The target is 7,8-dihydroneopterin aldolase from an Acidobacteriota bacterium, possibly a single domain of it.

Target sequence: MDQVFIHRLETYCIVGVNPWEREVQQKVCLDIVMDCSTREAAADDDMAKAVDYRAVAKAVLDLVTNSRFYLVEALAEAVAKLILEVQPRVQAVTVTVSKPGAVRFAQEVGVRIRREREKPQ

Starting nanobody, numbered sequentially along the chain: EVQLVESGGGLVQTGGSLRLSCTASGSNSDFLYQGWYRQVPGTQYELVAGITIGGIKFYEDSVKGRFTISRDNAKNTLYLQMNSLKPEDTGMYYCAGLSIYSSTFSWGQGTQVTVSS

Every structure and every binding outcome below was predicted from computed models of the target and binder together; none was measured.

## I53P + T104Y

I53 sits in CDR2 of the nanobody, where its side chain packed against the target's N66. T104, in CDR3, made only slight contact with the target's K81. This variant changed both, to proline and tyrosine.

It was predicted to bind far worse than the starting design, which therefore remained the incumbent. P53 kept only faint contact with N66 and D62, and Y104 gained nothing over the threonine. Proline is smaller than isoleucine and restricts the backbone, which may have disturbed CDR2, but the two changes were not separated.

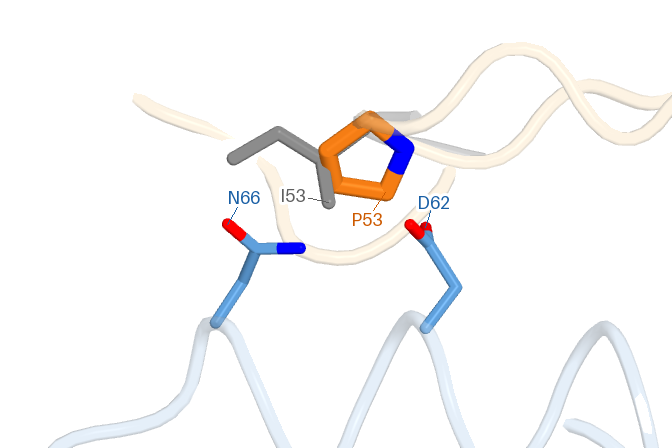
Close-up of I53P, with target residues D62 and N66 in blue, the old side chain in gray and the new one in orange. Only one of the repeated predictions is pictured each time, with dashes for its possible hydrogen bonds; only those that persist from model to model count as bonds in the text.

## I53N + L98D

The same CDR2 position was changed again, this time to asparagine, together with L98 in CDR3. In the incumbent, L98 placed its greasy side chain against the target's A78, while I53 packed on N66.

By the model, this variant was far less likely to bind, and neither change was kept. The nanobody could not be placed on the target with any confidence, so there are no new contacts to interpret. A plausible reason is the loss of two greasy side chains at once, one of them replaced by a charge, though the pair cannot show which mattered more.

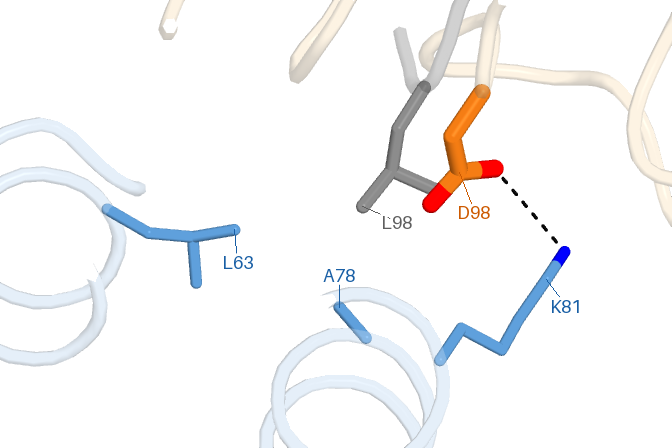
Close-up of L98D, with target residues L63, A78 and K81 drawn.

## F58H

F58, in CDR2, laid its aromatic ring against two small, greasy target residues, A59 and V86. Histidine is also aromatic, but smaller and more polar.

Predicted binding was far weaker, and F58 stayed in the incumbent. H58 still packed on V86 but lost A59. As this was a single change, the drop belongs to it, and the likely cause is a poorer match between a polar ring and a greasy surface.

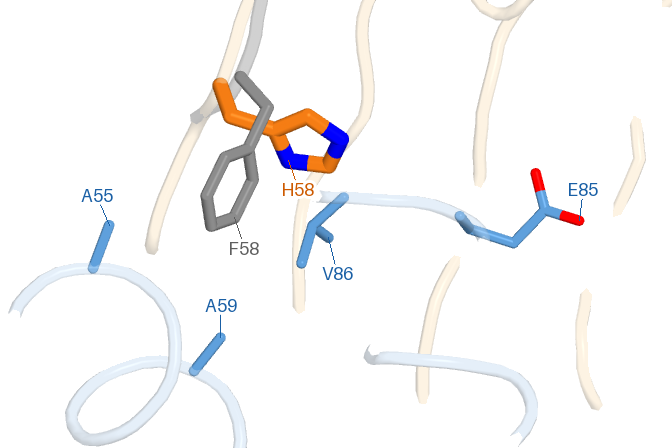
Close-up of F58H, with target residues A55, A59, E85 and V86 drawn.

## I56D

I56, another CDR2 residue, packed on the target's K58 and D62, a neighboring pair with opposite charges. Aspartate put a negative charge between them.

The variant scored far below the incumbent, which was left unchanged. D56 did form a salt bridge with K58, but it also sat close to the like-charged D62. Repulsion from D62, along with the loss of isoleucine's greasy bulk, probably outweighed the attraction to K58.

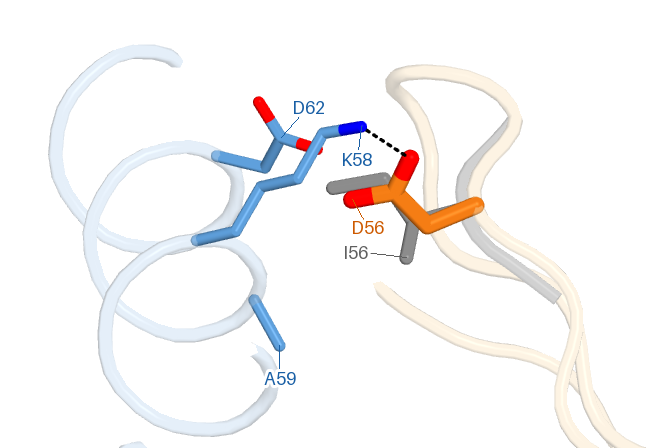
Close-up of I56D, with target residues K58, A59 and D62 drawn.

## Y33I + T52R

Y33, in CDR1, packed on the target's L82 and V86. T52, in CDR2, hydrogen-bonded to D62. Isoleucine removed the aromatic ring at 33, and arginine put a long, positively charged side chain at 52.

This variant was predicted to bind much worse, so both original residues were retained. No trustworthy placement on the target emerged, and the new side chains' contacts are unknown. Arginine's charge might have been expected to suit D62, yet any such benefit did not rescue the pair. Its size may have been a poor fit where a small threonine had been, but the loss of Y33 could equally be to blame.

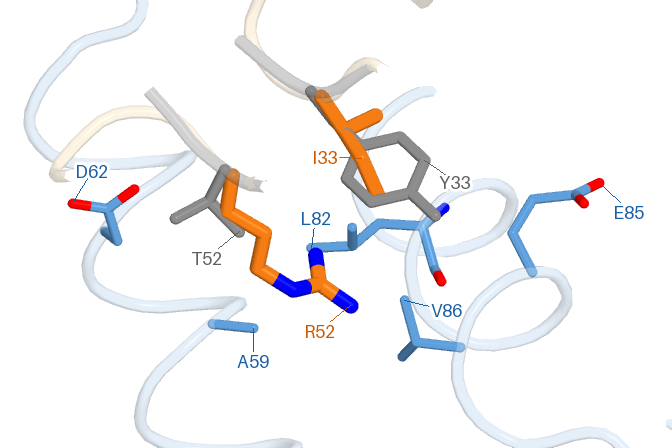
Close-up of Y33I and T52R, with the variant laid onto the earlier design's pose and target residues A59, D62, L82, E85 and V86 drawn.

## N28G + S102K

N28, in CDR1, had no steady contact with the target. S102, in CDR3, only grazed the target's F69. The changes were to glycine and lysine.

The model saw practically no difference in binding, and the incumbent was kept. G28 remained out of contact and K102 still only grazed F69, while the unchanged framework residue Q44 picked up packing on the target's P120. Both positions appear to lie at or beyond the edge of the interface, which would explain the small effect.

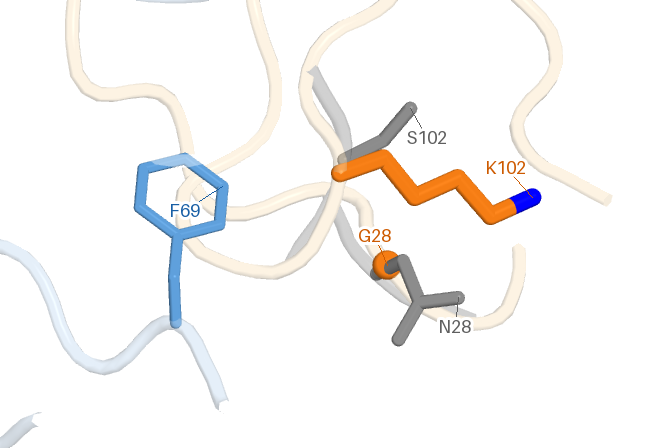
Close-up of S102K and N28G, with target residue F69 drawn.

## I56Y + S99L

Here I56, still packed on K58 and D62, became tyrosine, and S99 in CDR3, which had little more than a passing touch on F69, became leucine.

The variant was less likely to bind, by the model, and neither change went forward. Y56 reached A55, K58 and A59 but no longer packed on D62. L99 had no steady contact, and the unchanged L32 lost its packing on N66. The larger ring at 56 may have shifted its surroundings, but S99L could have contributed too.

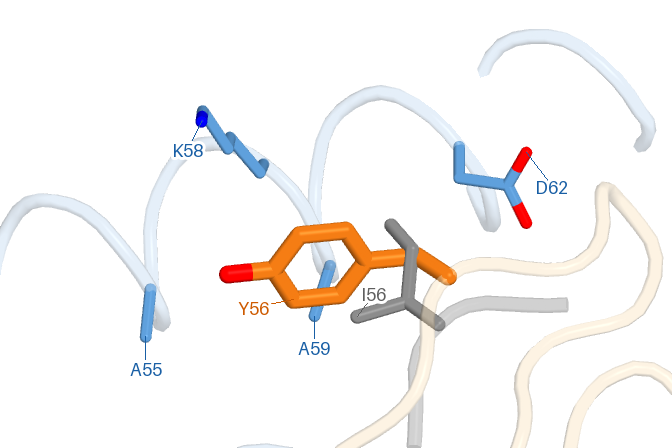
Close-up of I56Y, with target residues A55, K58, A59 and D62 drawn.

## S102Y

S102 was changed alone this time, to tyrosine. Its serine had only the slightest contact with F69.

Predicted binding was essentially unchanged, and the serine stayed. Despite its much larger aromatic side chain, Y102 touched F69 as lightly as before. The likely reading is that this position offers the target little surface to grip.

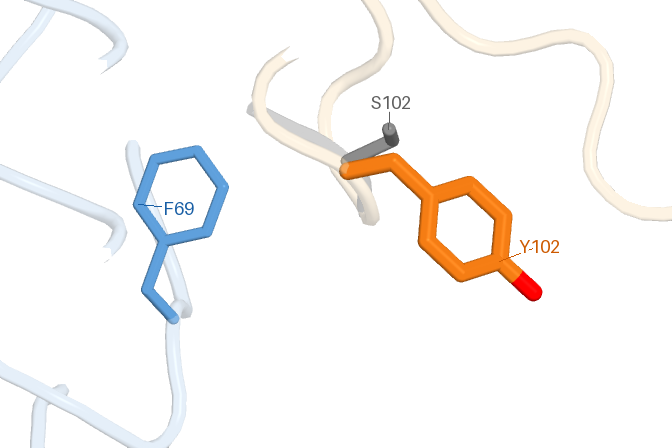
Close-up of S102Y, with target residue F69 drawn.

## S103G

Next door in CDR3, S103 was more engaged: it packed on the target's A74 and E77, and its backbone hydrogen-bonded to K81. Glycine removed the side chain.

The variant scored level with the incumbent, which was not replaced. G103 kept the backbone hydrogen bond to K81 but lost the packing on A74 and E77, while the unchanged F58 gained contact with A55. The serine side chain, being small, probably contributed little of its own.

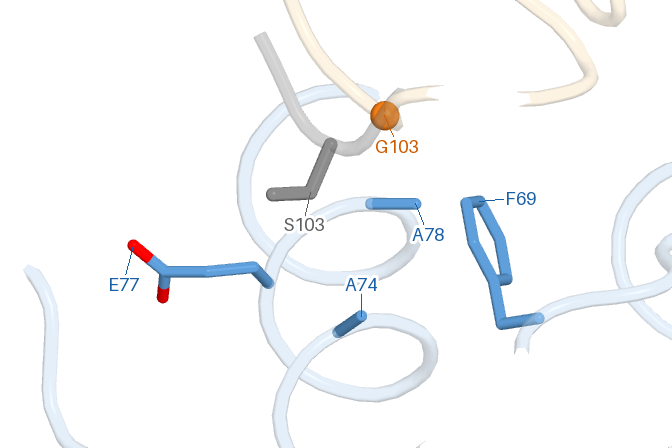
Close-up of S103G, with target residues F69, A74, E77 and A78 drawn.

## L98W

L98, which packed on A78, was changed alone to tryptophan, a much larger aromatic residue.

Predicted binding was weaker, and leucine was retained. W98 actually touched more of the target, packing on A78, K81 and L82. Meanwhile S103 lost E77 and F105 lost K81, so the extra bulk may have displaced its CDR3 neighbors. More contact at one position did not mean a better interface.

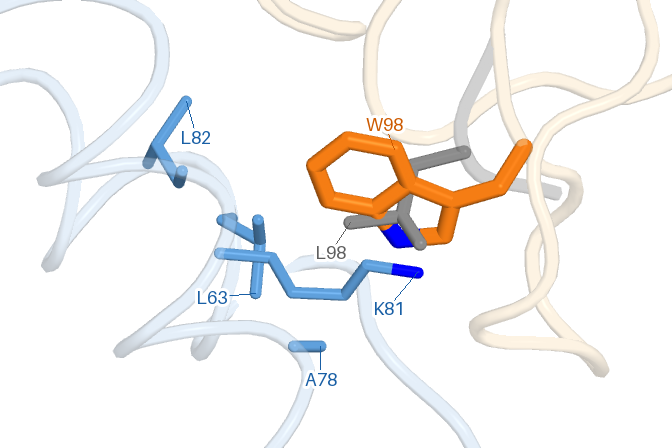
Close-up of L98W, with target residues L63, A78, K81 and L82 drawn.

## F58H + F105W

F58H returned, now joined by a change at F105 in CDR3. F58 packed on A59 and V86; F105 packed on the target's K81 and E85, two long, charged side chains. Tryptophan at 105 was a larger aromatic.

This variant was predicted to bind far worse, leaving the incumbent in place. The model gave no reliable pose, so nothing can be said about W105's contacts. F58H had already caused a large drop alone and could account for this one; the effect of F105W remains unknown.

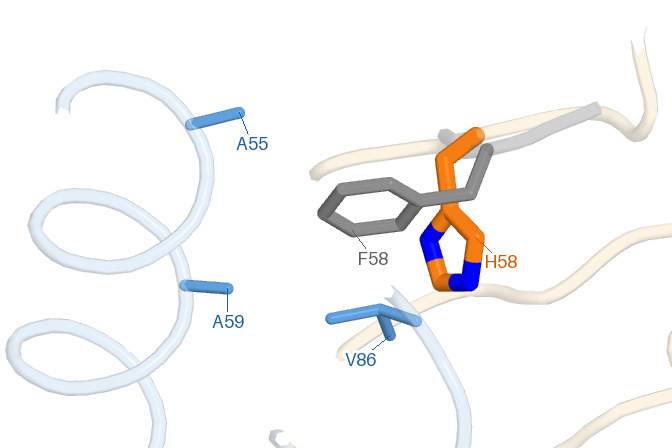
Close-up of F58H, with target residues A55, A59 and V86 drawn.

## S102K + F105M

S102K also came back, paired with methionine at 105. S102 still only grazed F69, and F105 packed on K81 and E85. Methionine is greasy like phenylalanine, but flexible and without a ring.

The variant was predicted to bind better and became the new incumbent, carrying K102 and M105. M105 packed on K81 but not E85, while Y33 gained E85 and F58 gained A55. Q44 again packed on P120, and the backbone hydrogen bond from S103 to K81 was lost. Methionine's flexibility may suit the long side chains here. S102K had made little difference alongside N28G, which points toward F105M, but F105M was never tested alone.

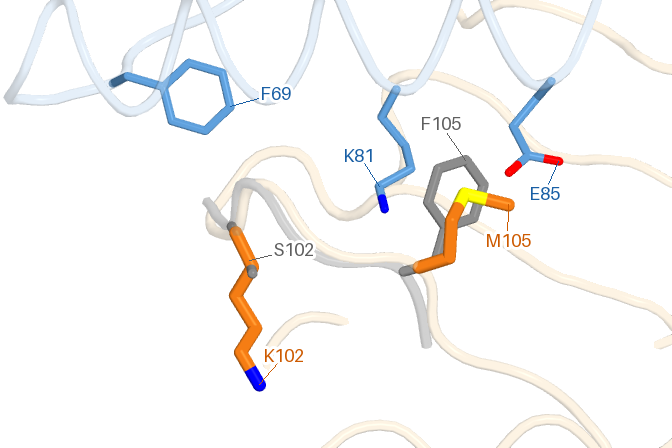
Close-up of F105M and S102K, with target residues F69, K81 and E85 drawn.

## F58K

In the new incumbent, F58 packed on A55, A59 and V86. Lysine replaced its ring with a long chain ending in a positive charge.

Predicted binding fell sharply, and F58 was kept. K58 of the binder retained only V86, losing both alanines. A charged group is probably costly against such a greasy patch.

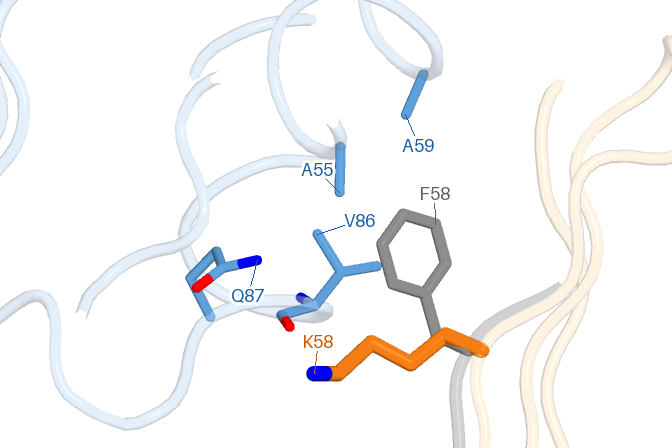
Close-up of F58K, with target residues A55, A59, V86 and Q87 drawn.

## S103N

S103 now packed on A74, E77 and A78. Asparagine was larger and more polar.

The variant was predicted to bind worse than the incumbent, which kept its serine. N103's side chain hydrogen-bonded to the backbone of A74 and A78 and still packed on E77. Those added hydrogen bonds did not pay off in the prediction, perhaps because a bulkier polar group is a poor trade beside two alanines.

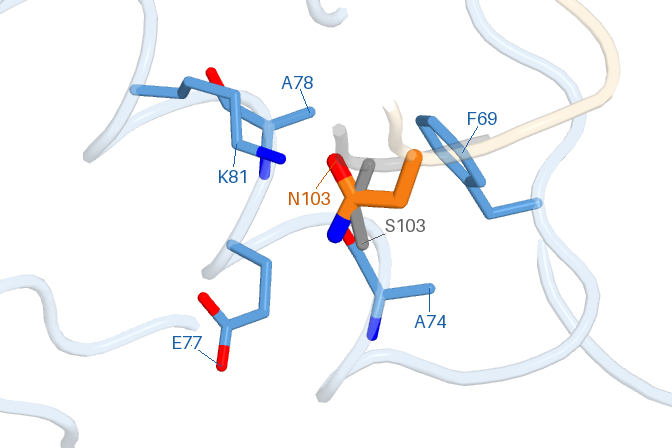
Close-up of S103N, with target residues F69, A74, E77, A78 and K81 drawn.

## L32Y + K102L

L32, in CDR1, packed on the target's L63, N66, S67 and F69, while K102 just brushed F69. They became tyrosine and leucine.

This variant scored below the incumbent, and neither change was adopted. Y32 kept all four of leucine's contacts, and L102 touched F69 no more firmly than lysine had. Elsewhere, L98 exchanged A78 for L82, and S103 lost A74. The contacts at the changed positions do not explain the decline, and the two effects cannot be separated.

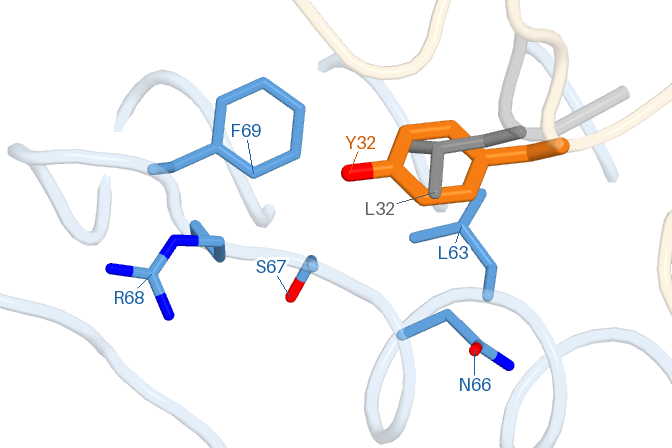
Close-up of L32Y, with target residues L63, N66, S67, R68 and F69 drawn.

## Y101W + M105E

Y101, in CDR3, had only marginal contact with F69, and M105 packed on K81. Tryptophan enlarged the first; glutamate gave the second a negative charge.

By the model, binding became far less likely, and the incumbent stood. W101 packed on the target's R68, but E105 lay near the like-charged E85 without packing on K81. Y33 also lost E85 and V86. Repulsion between E105 and E85 is a likely contributor, although Y101W was not tested separately.

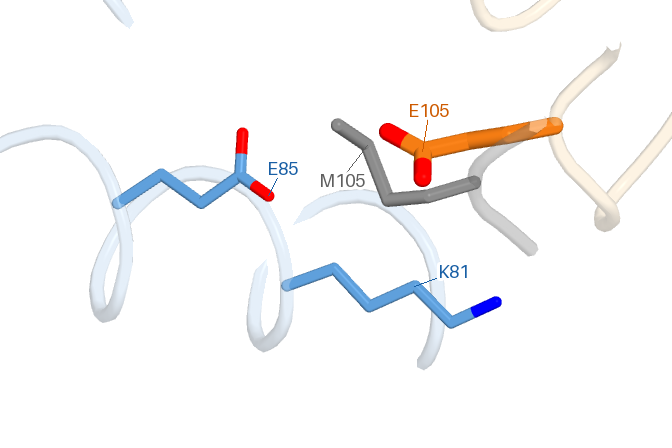
Close-up of M105E, with target residues K81 and E85 drawn.

## F58M

Methionine was then placed at 58, where F58 packed on A55, A59 and V86. It is greasy but has no ring.

Predicted binding was weaker, though without the large drop seen with histidine or lysine, and the phenylalanine remained. M58 kept A59 and V86 but lost A55. Greasiness alone seems not to be enough here; the broad aromatic ring probably covers this patch better.

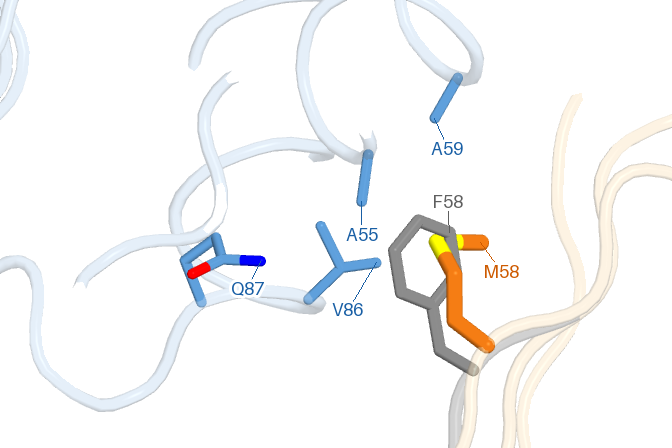
Close-up of F58M, with target residues A55, A59, V86 and Q87 drawn.

## S103P

S103, packed on A74, E77 and A78, was changed to proline, which is greasier than serine and more rigid.

Predicted binding was stronger, and this variant replaced the incumbent, adding P103 to K102 and M105. P103 packed on the same three residues, while M105 lost its packing on K81. The contacts alone do not account for the gain; a stiffer CDR3 loop is one possible reason.

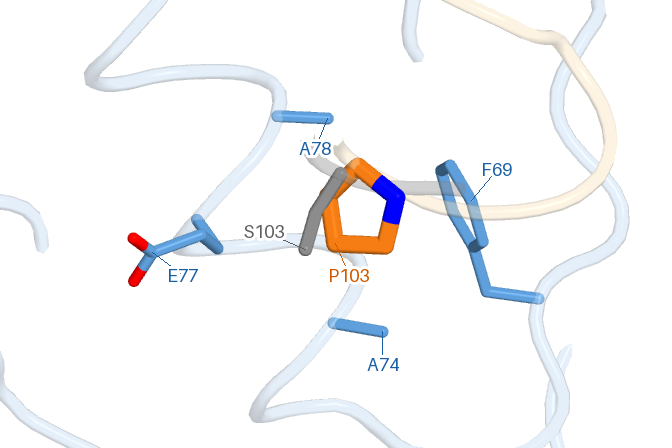
Close-up of S103P, with target residues F69, A74, E77 and A78 drawn.

This last variant was the best overall, differing from the starting design by S102K, S103P and F105M, and predicted to bind far better than it did.

Final nanobody sequence: EVQLVESGGGLVQTGGSLRLSCTASGSNSDFLYQGWYRQVPGTQYELVAGITIGGIKFYEDSVKGRFTISRDNAKNTLYLQMNSLKPEDTGMYYCAGLSIYKPTMSWGQGTQVTVSS

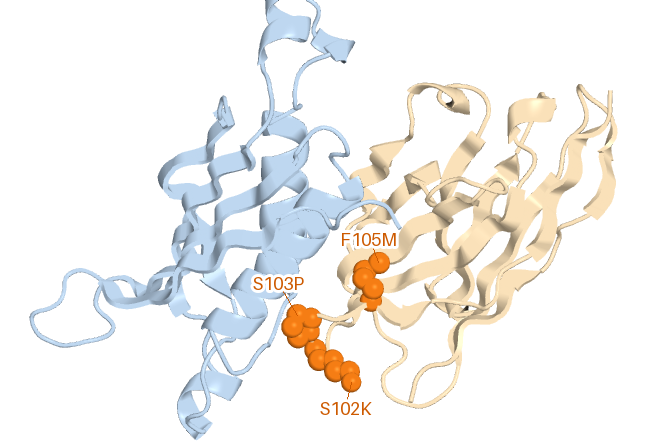
The whole final complex, with the target in pale blue, the binder in pale orange and the side chains that differ from the start as orange spheres.

## What this target wants from a binder

The predictions favor a largely greasy surface, with polar contacts in a few places. The clearest requirement is at F58, which covers A55, A59 and V86: histidine and lysine were far worse, and methionine was worse too. Keep a phenylalanine there. At L98, beside A78, a mid-sized greasy side chain is favored; tryptophan was worse alone, and aspartate was part of a pair that failed badly.

I56 sits between K58 and D62 and is best left as isoleucine. A negative charge was strongly disfavored, and tyrosine fared worse in a pair. L32, I53, Y33 and T52 also make central contacts, but they were changed only in combinations, so the case for keeping each is weaker.

In CDR3, position 103 favors compact proline over serine, tolerated glycine in the starting design, and disfavored asparagine. Position 105 appears to suit flexible, greasy methionine, while a negative charge near E85 is best avoided; both lessons come from paired changes. Position 102 accepts serine, lysine or tyrosine with little apparent effect, so it is a poor place to look for large gains.

Above all, the predictions favor fit over contact count: W98 and N103 both made new interactions, yet both were predicted to bind worse.